# Designing a minibinder for a LytTR-type domain

The target is an HTH LytTR-type domain-containing protein from an unclassified Flavihumibacter.

Target sequence: MSTPYYFYRNNGFLMQMHIDVIALLEVNKNYVRFFTKHGQVDIRTTLENALAQLPKNHFIQVHRSYAVPFNQIDRIGKDSLFIFADPNLEIPISRKYYKELLKHIKIIGPDLLEPDQTDENIEL

Starting binder: HRLAAANLSPGEREAVIAEIRRRIDKFFDFTLERVRAQGGLTEFDLDQIAFNYPLSLYFAREYGLEPEGAEIFDRYAERFFEQVARDQ

All structures and binding effects here are computed predictions, not laboratory measurements.

## Trial 1

What's the verdict on asparagine in place of the binder's Lys26, leucine in place of Phe27 and histidine in place of Phe51?

Result: Unfavourable, with far weaker predicted binding. In the starting design, Lys26 and Phe27 on helix 2 rest against the target's Pro87, while Phe51 on helix 3 covers its Val21, Ile22, Ala23, Lys37 and Ala85. The variant has no reliable pose. Histidine may be too polar for that largely greasy patch, but any of the changes could be responsible.

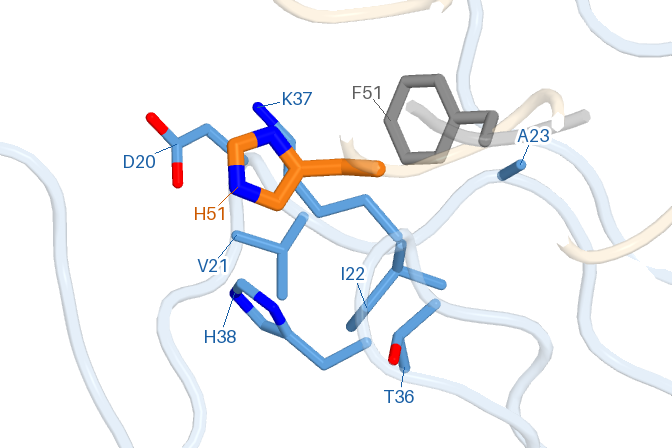
Histidine in place of Phe51, overlaid on the starting pose near the target's Val21, Ala23 and Lys37, with the old side chain gray, the new one orange and target residues blue. The close-ups each come from a single predicted structure, whose polar contacts are dashed; the text goes by what most predictions agree on, which may be fewer bonds.

## Trial 2

Is tyrosine in place of Phe27 better, worse or a tie?

Result: Far worse, the prediction says. Phenylalanine touches the target's Ala85 and Pro87, whereas tyrosine keeps only Pro87. The sole difference is a hydroxyl group, which suggests a snug, nonpolar site with little tolerance for it.

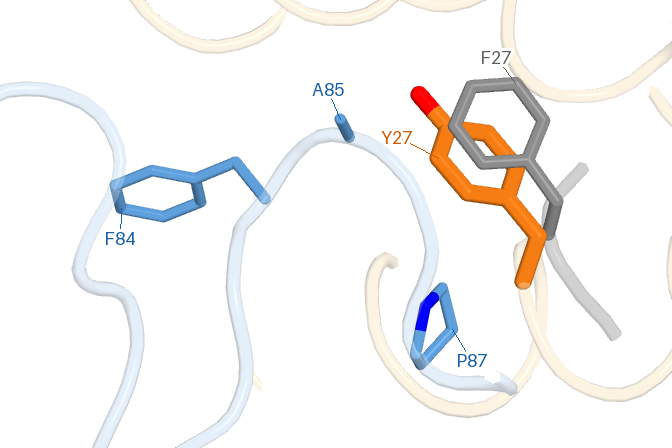
Tyrosine in place of Phe27, beside the target's Phe84, Ala85 and Pro87.

## Trial 3

What does leucine in place of Phe30 do to predicted binding?

Result: Nothing. This helix 2 position loses contact with the target's Phe84 but holds on to Pro87. A smaller hydrophobic side chain apparently suffices. With no gain, the starting design remains the running best.

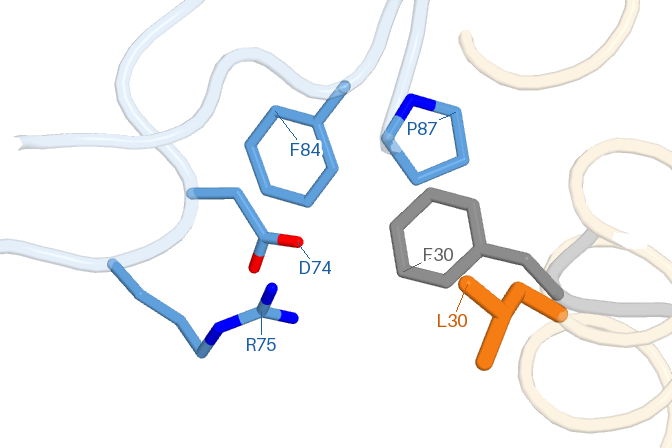
Leucine in place of Phe30, near the target's Phe84 and Pro87.

## Trial 4

Is it worth combining leucine in place of Phe30, glutamate in place of Asn52 and aspartate in place of Tyr58?

Result: Probably not; binding is predicted to fall sharply, and no dependable pose emerges. Leucine alone is tolerated, so suspicion falls on the helix 3 changes. Asn52 hydrogen-bonds to the backbone of the target's Ala85, and glutamate cannot donate such a bond. Tyr58 hydrogen-bonds to the target's Arg33 and lies against Phe35 and Gln40, a reach that aspartate probably lacks.

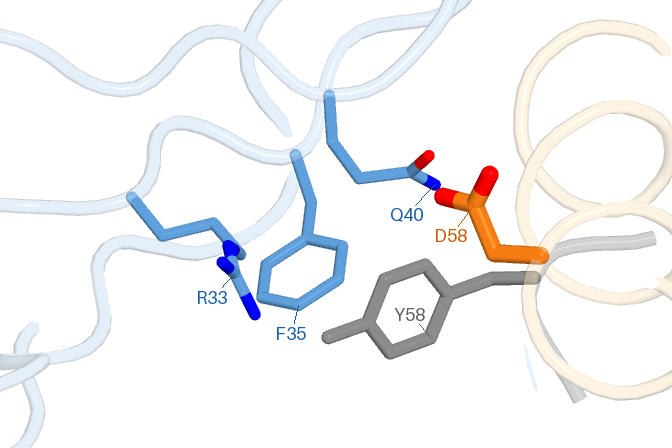
Aspartate in place of Tyr58, overlaid on the starting pose by the target's Arg33, Phe35 and Gln40.

## Trial 5

With histidine in place of Phe30, glutamine in place of Arg34 and methionine in place of Leu55, how does the binder compare with the running best?

Result: It is predicted to bind worse. His30 trades the target's Phe84 for a hydrogen bond to Asp74, while Gln34 meets the Phe84 that arginine only grazed. On helix 3, Met55 keeps the target's Phe35 but exchanges Ala85 for Asp86, and the binder's Pro54 loses the target's Lys37. The new contacts seem not to repay the lost nonpolar packing.

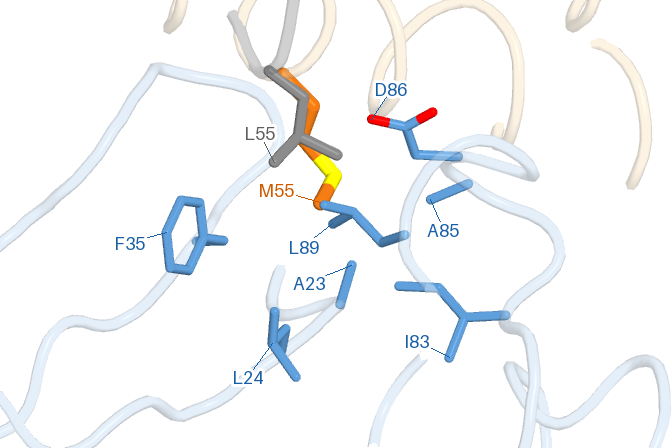
Methionine in place of Leu55, among the target's Phe35, Ala85 and Asp86.

## Trial 6

Going by predicted binding, is it worth making a variant with tryptophan in place of Arg22, tyrosine in place of Phe44 and valine in place of Pro54?

Result: No, it is predicted to bind much worse. Beforehand, Arg22 just brushes the target's Asn88, Phe44 leans on its Phe84, and Pro54 sits against its Lys37 and Gly39. The variant cannot be placed with confidence, so contacts don't reveal which change hurts.

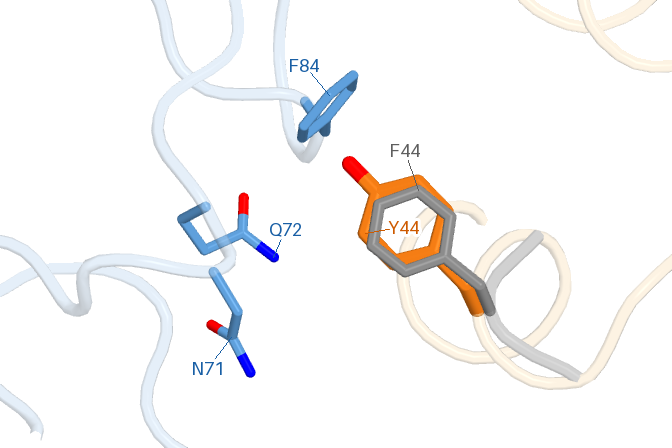
Tyrosine in place of Phe44, overlaid on the starting pose near the target's Asn71, Gln72 and Phe84.

## Trial 7

What's the verdict on tyrosine in place of Lys26, leucine in place of Phe27 and methionine in place of Gln48?

Result: Unfavourable: predicted binding is much weaker, with no trustworthy pose. Both binder residues replaced on helix 2 bear on the target's Pro87, and methionine cannot reproduce Gln48's hydrogen bond to the target's Gln72. Given trial 2, losing Phe27 is a plausible cause, though it isn't isolated here.

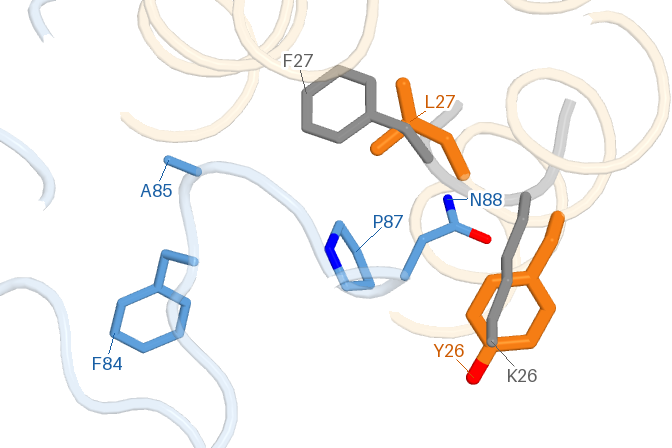
Leucine in place of Phe27 and tyrosine in place of Lys26, near the target's Ala85, Pro87 and Asn88.

## Trial 8

Better, worse or a tie: how does aspartate in place of Ala50 fare?

Result: Better in the prediction, and it becomes the running best. Either residue on helix 3 touches the target's Lys37, but aspartate brings a negative charge to a lysine already paired with the binder's Asp47. That attraction may explain the gain, although no new salt bridge appears. Elsewhere, the binder's Gln48 gains a hydrogen bond to the target's Ala85 backbone, and Phe30 slips off Phe84.

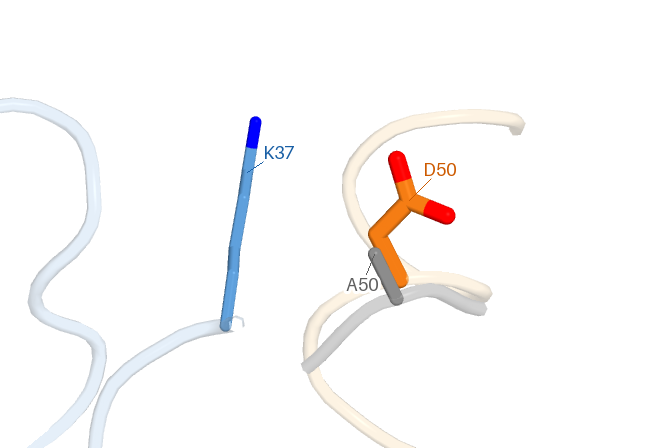
Aspartate in place of Ala50, next to the target's Lys37.

## Trial 9

What verdict sums up isoleucine in place of Phe30, arginine in place of Leu55 and aspartate in place of Tyr58?

Result: Decline, predicted to be steep and leaving no credible pose. Leu55 nestles against the target's Phe35 and Ala85, where arginine's charge is probably unwelcome. Aspartate also removes the Tyr58 ring from the target's Phe35, as in trial 4. The blame can't be divided.

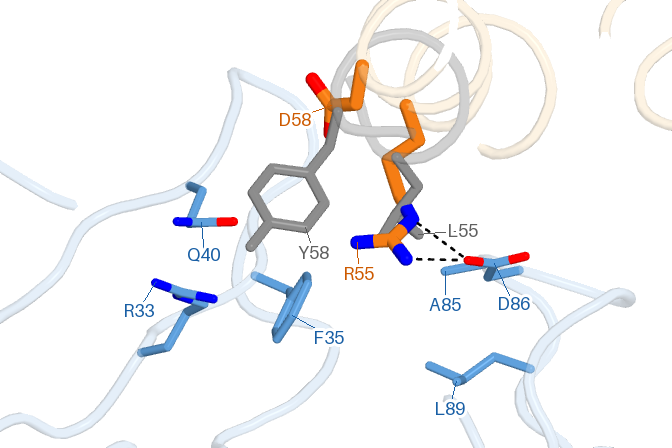
Arginine in place of Leu55 and aspartate in place of Tyr58, near the target's Arg33, Phe35 and Ala85.

## Trial 10

Are asparagine in place of Gln48, valine in place of Pro54 and histidine in place of Tyr58 worth a try?

Result: Probably, yes. A gain in binding is predicted, and all three join Asp50 in the running best. Asn48 keeps the hydrogen bond to the target's Gln72 and lies against Phe84 and Ala85, though the bond to Ala85's backbone goes. Val54 still covers the target's Lys37 and Gly39, and may suit a helix better than proline. It loses a backbone hydrogen bond to the target's Gln40, but His58 now bonds to Gln40 instead of Arg33, resting on Arg33 and Phe35. The credit belongs to the set.

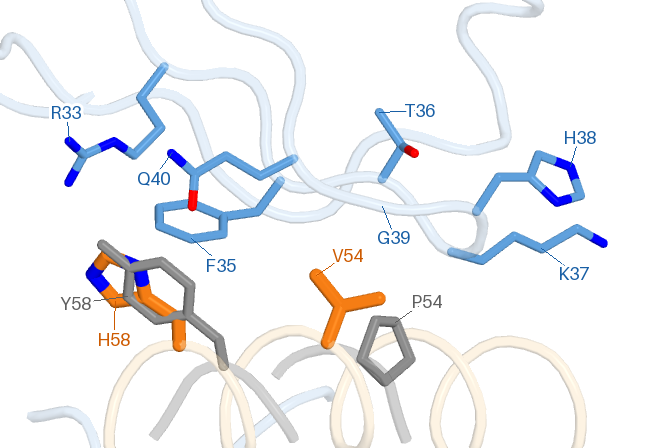
Valine in place of Pro54 and histidine in place of Tyr58, along the target's Arg33, Phe35, Lys37 and Gln40.

## Trial 11

How does a binder with methionine in place of Asn48, tryptophan in place of Asp50 and leucine in place of Phe51 compare with the running best?

Result: It is predicted to bind comparably, and is not kept. Met48 touches the target's Gln72 without a hydrogen bond, Trp50 lies against Lys37, and Leu51 retains phenylalanine's partners. Packing may make up for the lost polar interactions, or opposing effects may cancel.

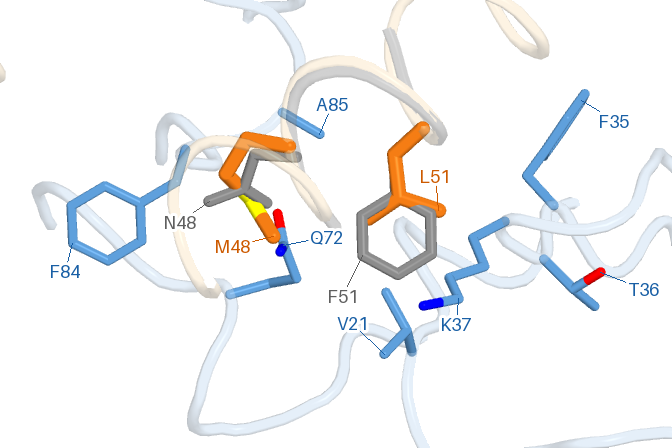
Leucine in place of Phe51 and methionine in place of Asn48, near the target's Val21, Lys37, Gln72 and Ala85.

## Trial 12

Is aspartate in place of Phe44 worth synthesizing, judging by predicted affinity?

Result: No, weaker binding is expected. Phe44, on helix 3, packs against the target's Phe84, while aspartate finds no lasting partner. The binder's Leu55 also loses the target's Leu89. A short, charged side chain seems a poor substitute for ring-to-ring packing.

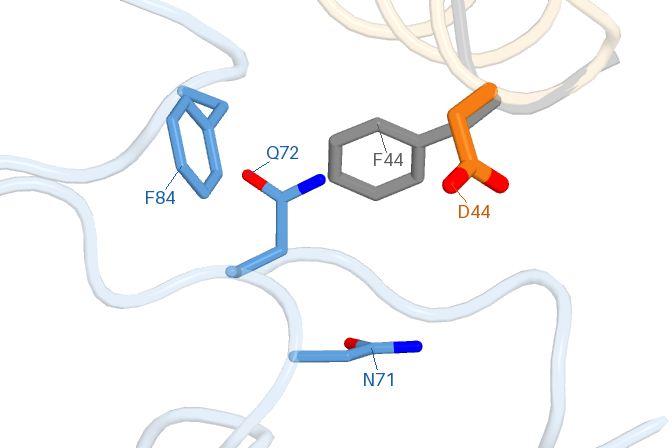
Aspartate in place of Phe44, near the target's Asn71, Gln72 and Phe84.

## Trial 13

What's the verdict on glutamine in place of Lys26, glutamate in place of Phe27 and asparagine in place of Asp50?

Result: Unfavourable, with a large predicted loss and an uncertain pose. Glutamate puts a charge where Phe27 meets the target's nonpolar Ala85 and Pro87, and asparagine removes one beside its Lys37. Either could hurt, as could disturbing Lys26's contact with Pro87.

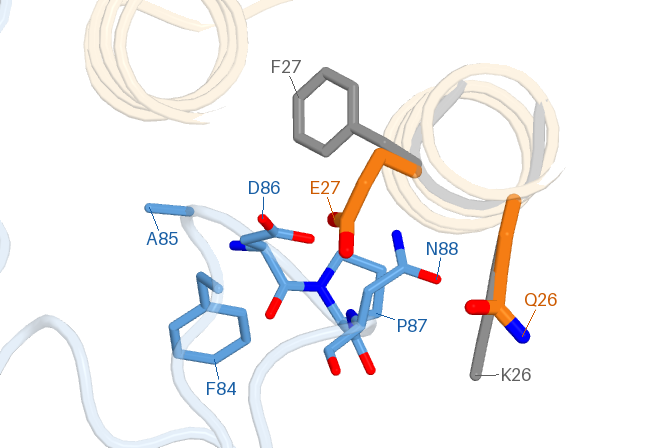
Glutamate in place of Phe27 and glutamine in place of Lys26, overlaid on the running best's pose by the target's Ala85 and Pro87.

## Trial 14

Do arginine in place of Lys26, isoleucine in place of Phe44 and leucine in place of Asn52 come out better, worse or tied?

Result: Far worse in the prediction, with no convincing pose. Arginine preserves the charge near the target's Pro87, but isoleucine removes the ring facing its Phe84, and leucine's side chain cannot hydrogen-bond to its Ala85 backbone. The latter two look the likelier causes.

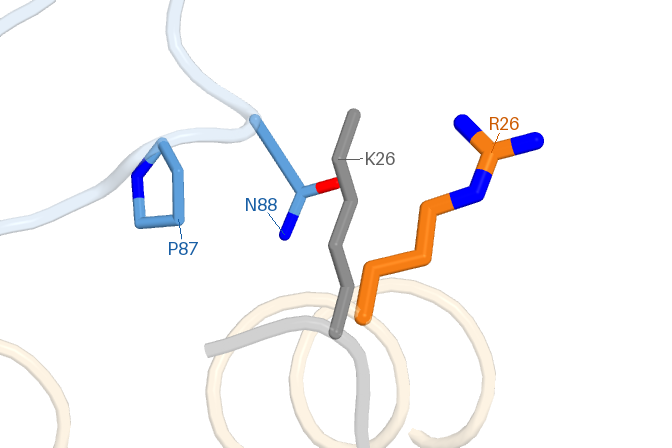
Arginine in place of Lys26, beside the target's Pro87 and Asn88.

## Trial 15

What follows from histidine in place of Phe30, lysine in place of Arg34 and tyrosine in place of Asn48?

Result: Decline, and the predicted drop is large. All three original residues touch the target's Phe84 in the running best, so changing them together may upset the fit around that ring. Without a reliable pose, this remains a guess.

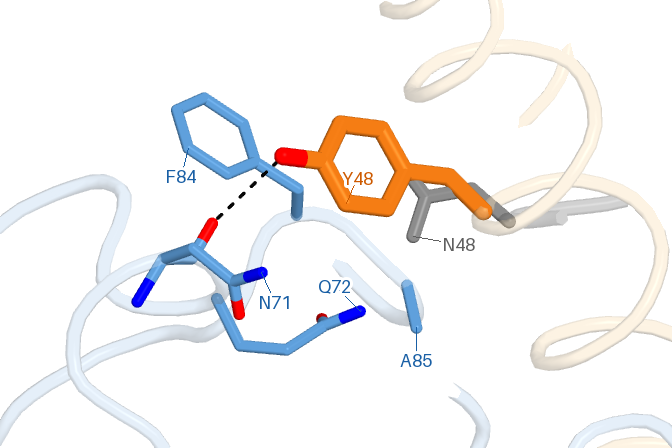
Tyrosine in place of Asn48, near the target's Gln72, Phe84 and Ala85.

## Trial 16

Is it worth trying histidine in place of Phe30, asparagine in place of Asp50 and proline in place of Val54?

Result: Probably not; predicted binding falls a long way. His30 keeps the target's Pro87 but loses Phe84. Asn50 still touches the target's Lys37, now without an opposing charge, and Pro54 reaches Gly39 but not Lys37. A looser hold on both Phe84 and Lys37 may account for the drop.

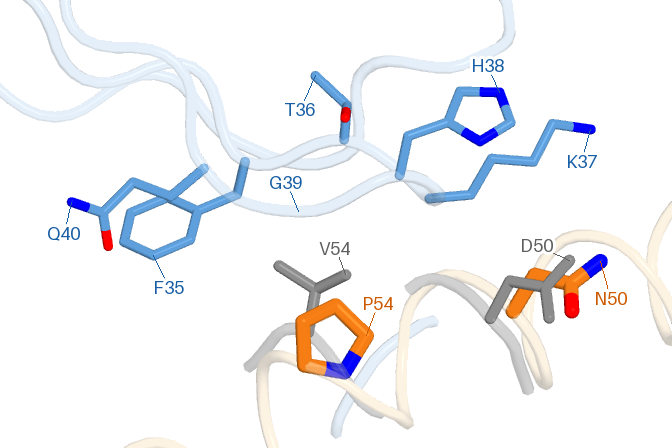
Proline in place of Val54 and asparagine in place of Asp50, near the target's Lys37 and Gly39.

## Trial 17

With arginine in place of Phe44, glycine in place of Asn52 and lysine in place of Arg61, how does the binder measure up to the running best?

Result: It is predicted to bind far worse. Arg44 leaves the target's Phe84 for a hydrogen bond to its Asn71 backbone. Gly52 loses the bond to the target's Ala85, and Lys61 gives up arginine's glancing contact with Gln40. The binder's Asn48 also lifts off Phe84 and Ala85, suggesting that this whole patch loosens.

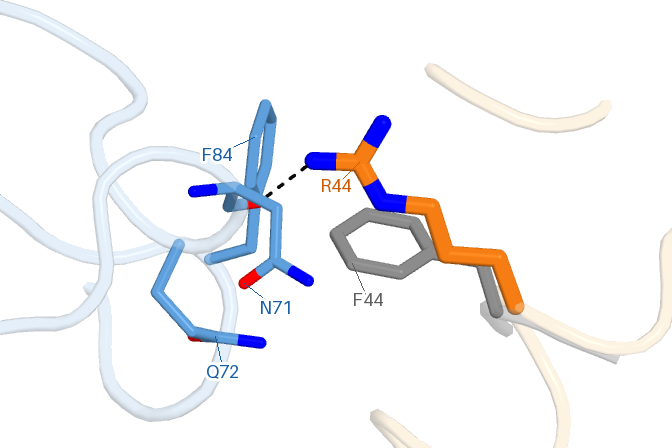
Arginine in place of Phe44, near the target's Asn71, Gln72 and Phe84.

## Trial 18

Going by computed affinity, is it worth making the variant with leucine in place of Phe51, phenylalanine in place of Leu55 and alanine in place of Gly69?

Result: Yes, likely worth it: predicted binding improves, and all three are kept. Leu51 gives up the target's Val21 and Ile22 but holds Ala23, Thr36, Lys37 and Ala85. A helical turn away, Phe55 keeps the target's Phe35, Ala85 and Leu89 and adds Ala23, Leu24, Ile83 and Asp86. The binder's Asn52 also gains a hydrogen bond to Asp86. Ala69, on helix 4, stays clear of the target. The ring at 55 plausibly fills a hydrophobic hollow more fully, though no variant tests it alone.

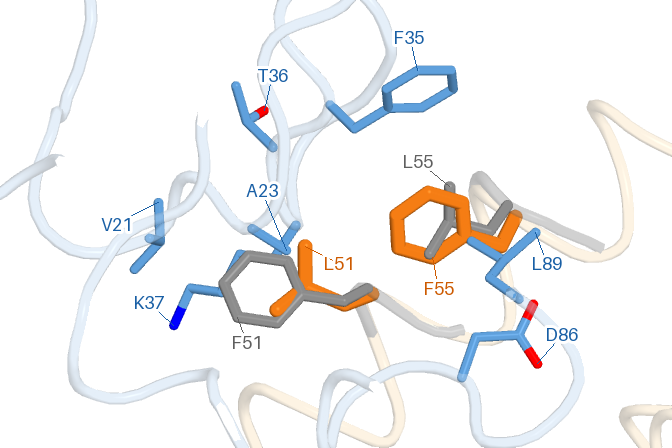
Leucine in place of Phe51 and phenylalanine in place of Leu55, among the target's Ala23, Phe35, Lys37 and Leu89.

## The final design

The best design overall carries the changes from trials 8, 10 and 18. It is predicted to bind far better than the start, with a confidently modelled interface.

Final binder: HRLAAANLSPGEREAVIAEIRRRIDKFFDFTLERVRAQGGLTEFDLDNIDLNYVFSLHFAREYGLEPEAAEIFDRYAERFFEQVARDQ

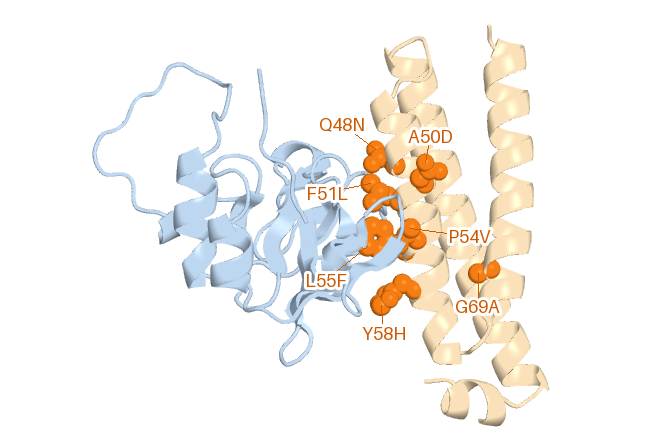
The whole final complex, with the target pale blue, the binder pale orange and side chains that differ from the start as orange spheres.

## What this target wants

The predictions favor hydrophobic side chains along helices 2 and 3. The binder's Phe27 covers the target's Ala85 and Pro87, and Phe44 meets its Phe84. Position 30 accepts phenylalanine or leucine. Leu51 with Phe55 suits the surface around the target's Ala23, Phe35 and Ala85.

Around that core, they favor acidic Asp47 and Asp50 by the target's Lys37, with Val54 alongside, although tryptophan at 50 ties in one combination. Asn48 and Asn52 supply hydrogen bonds to the target's Gln72, Ala85 and Asp86, and His58 offers a ring for Phe35 plus a bond to Gln40.

The clearest things to avoid are tyrosine at 27 and aspartate at 44, each predicted to weaken binding on its own. Replacing Lys26 or Asn52, or using histidine at 30, arginine at 55 or aspartate at 58, also looks unfavourable, but that evidence comes only from combined changes.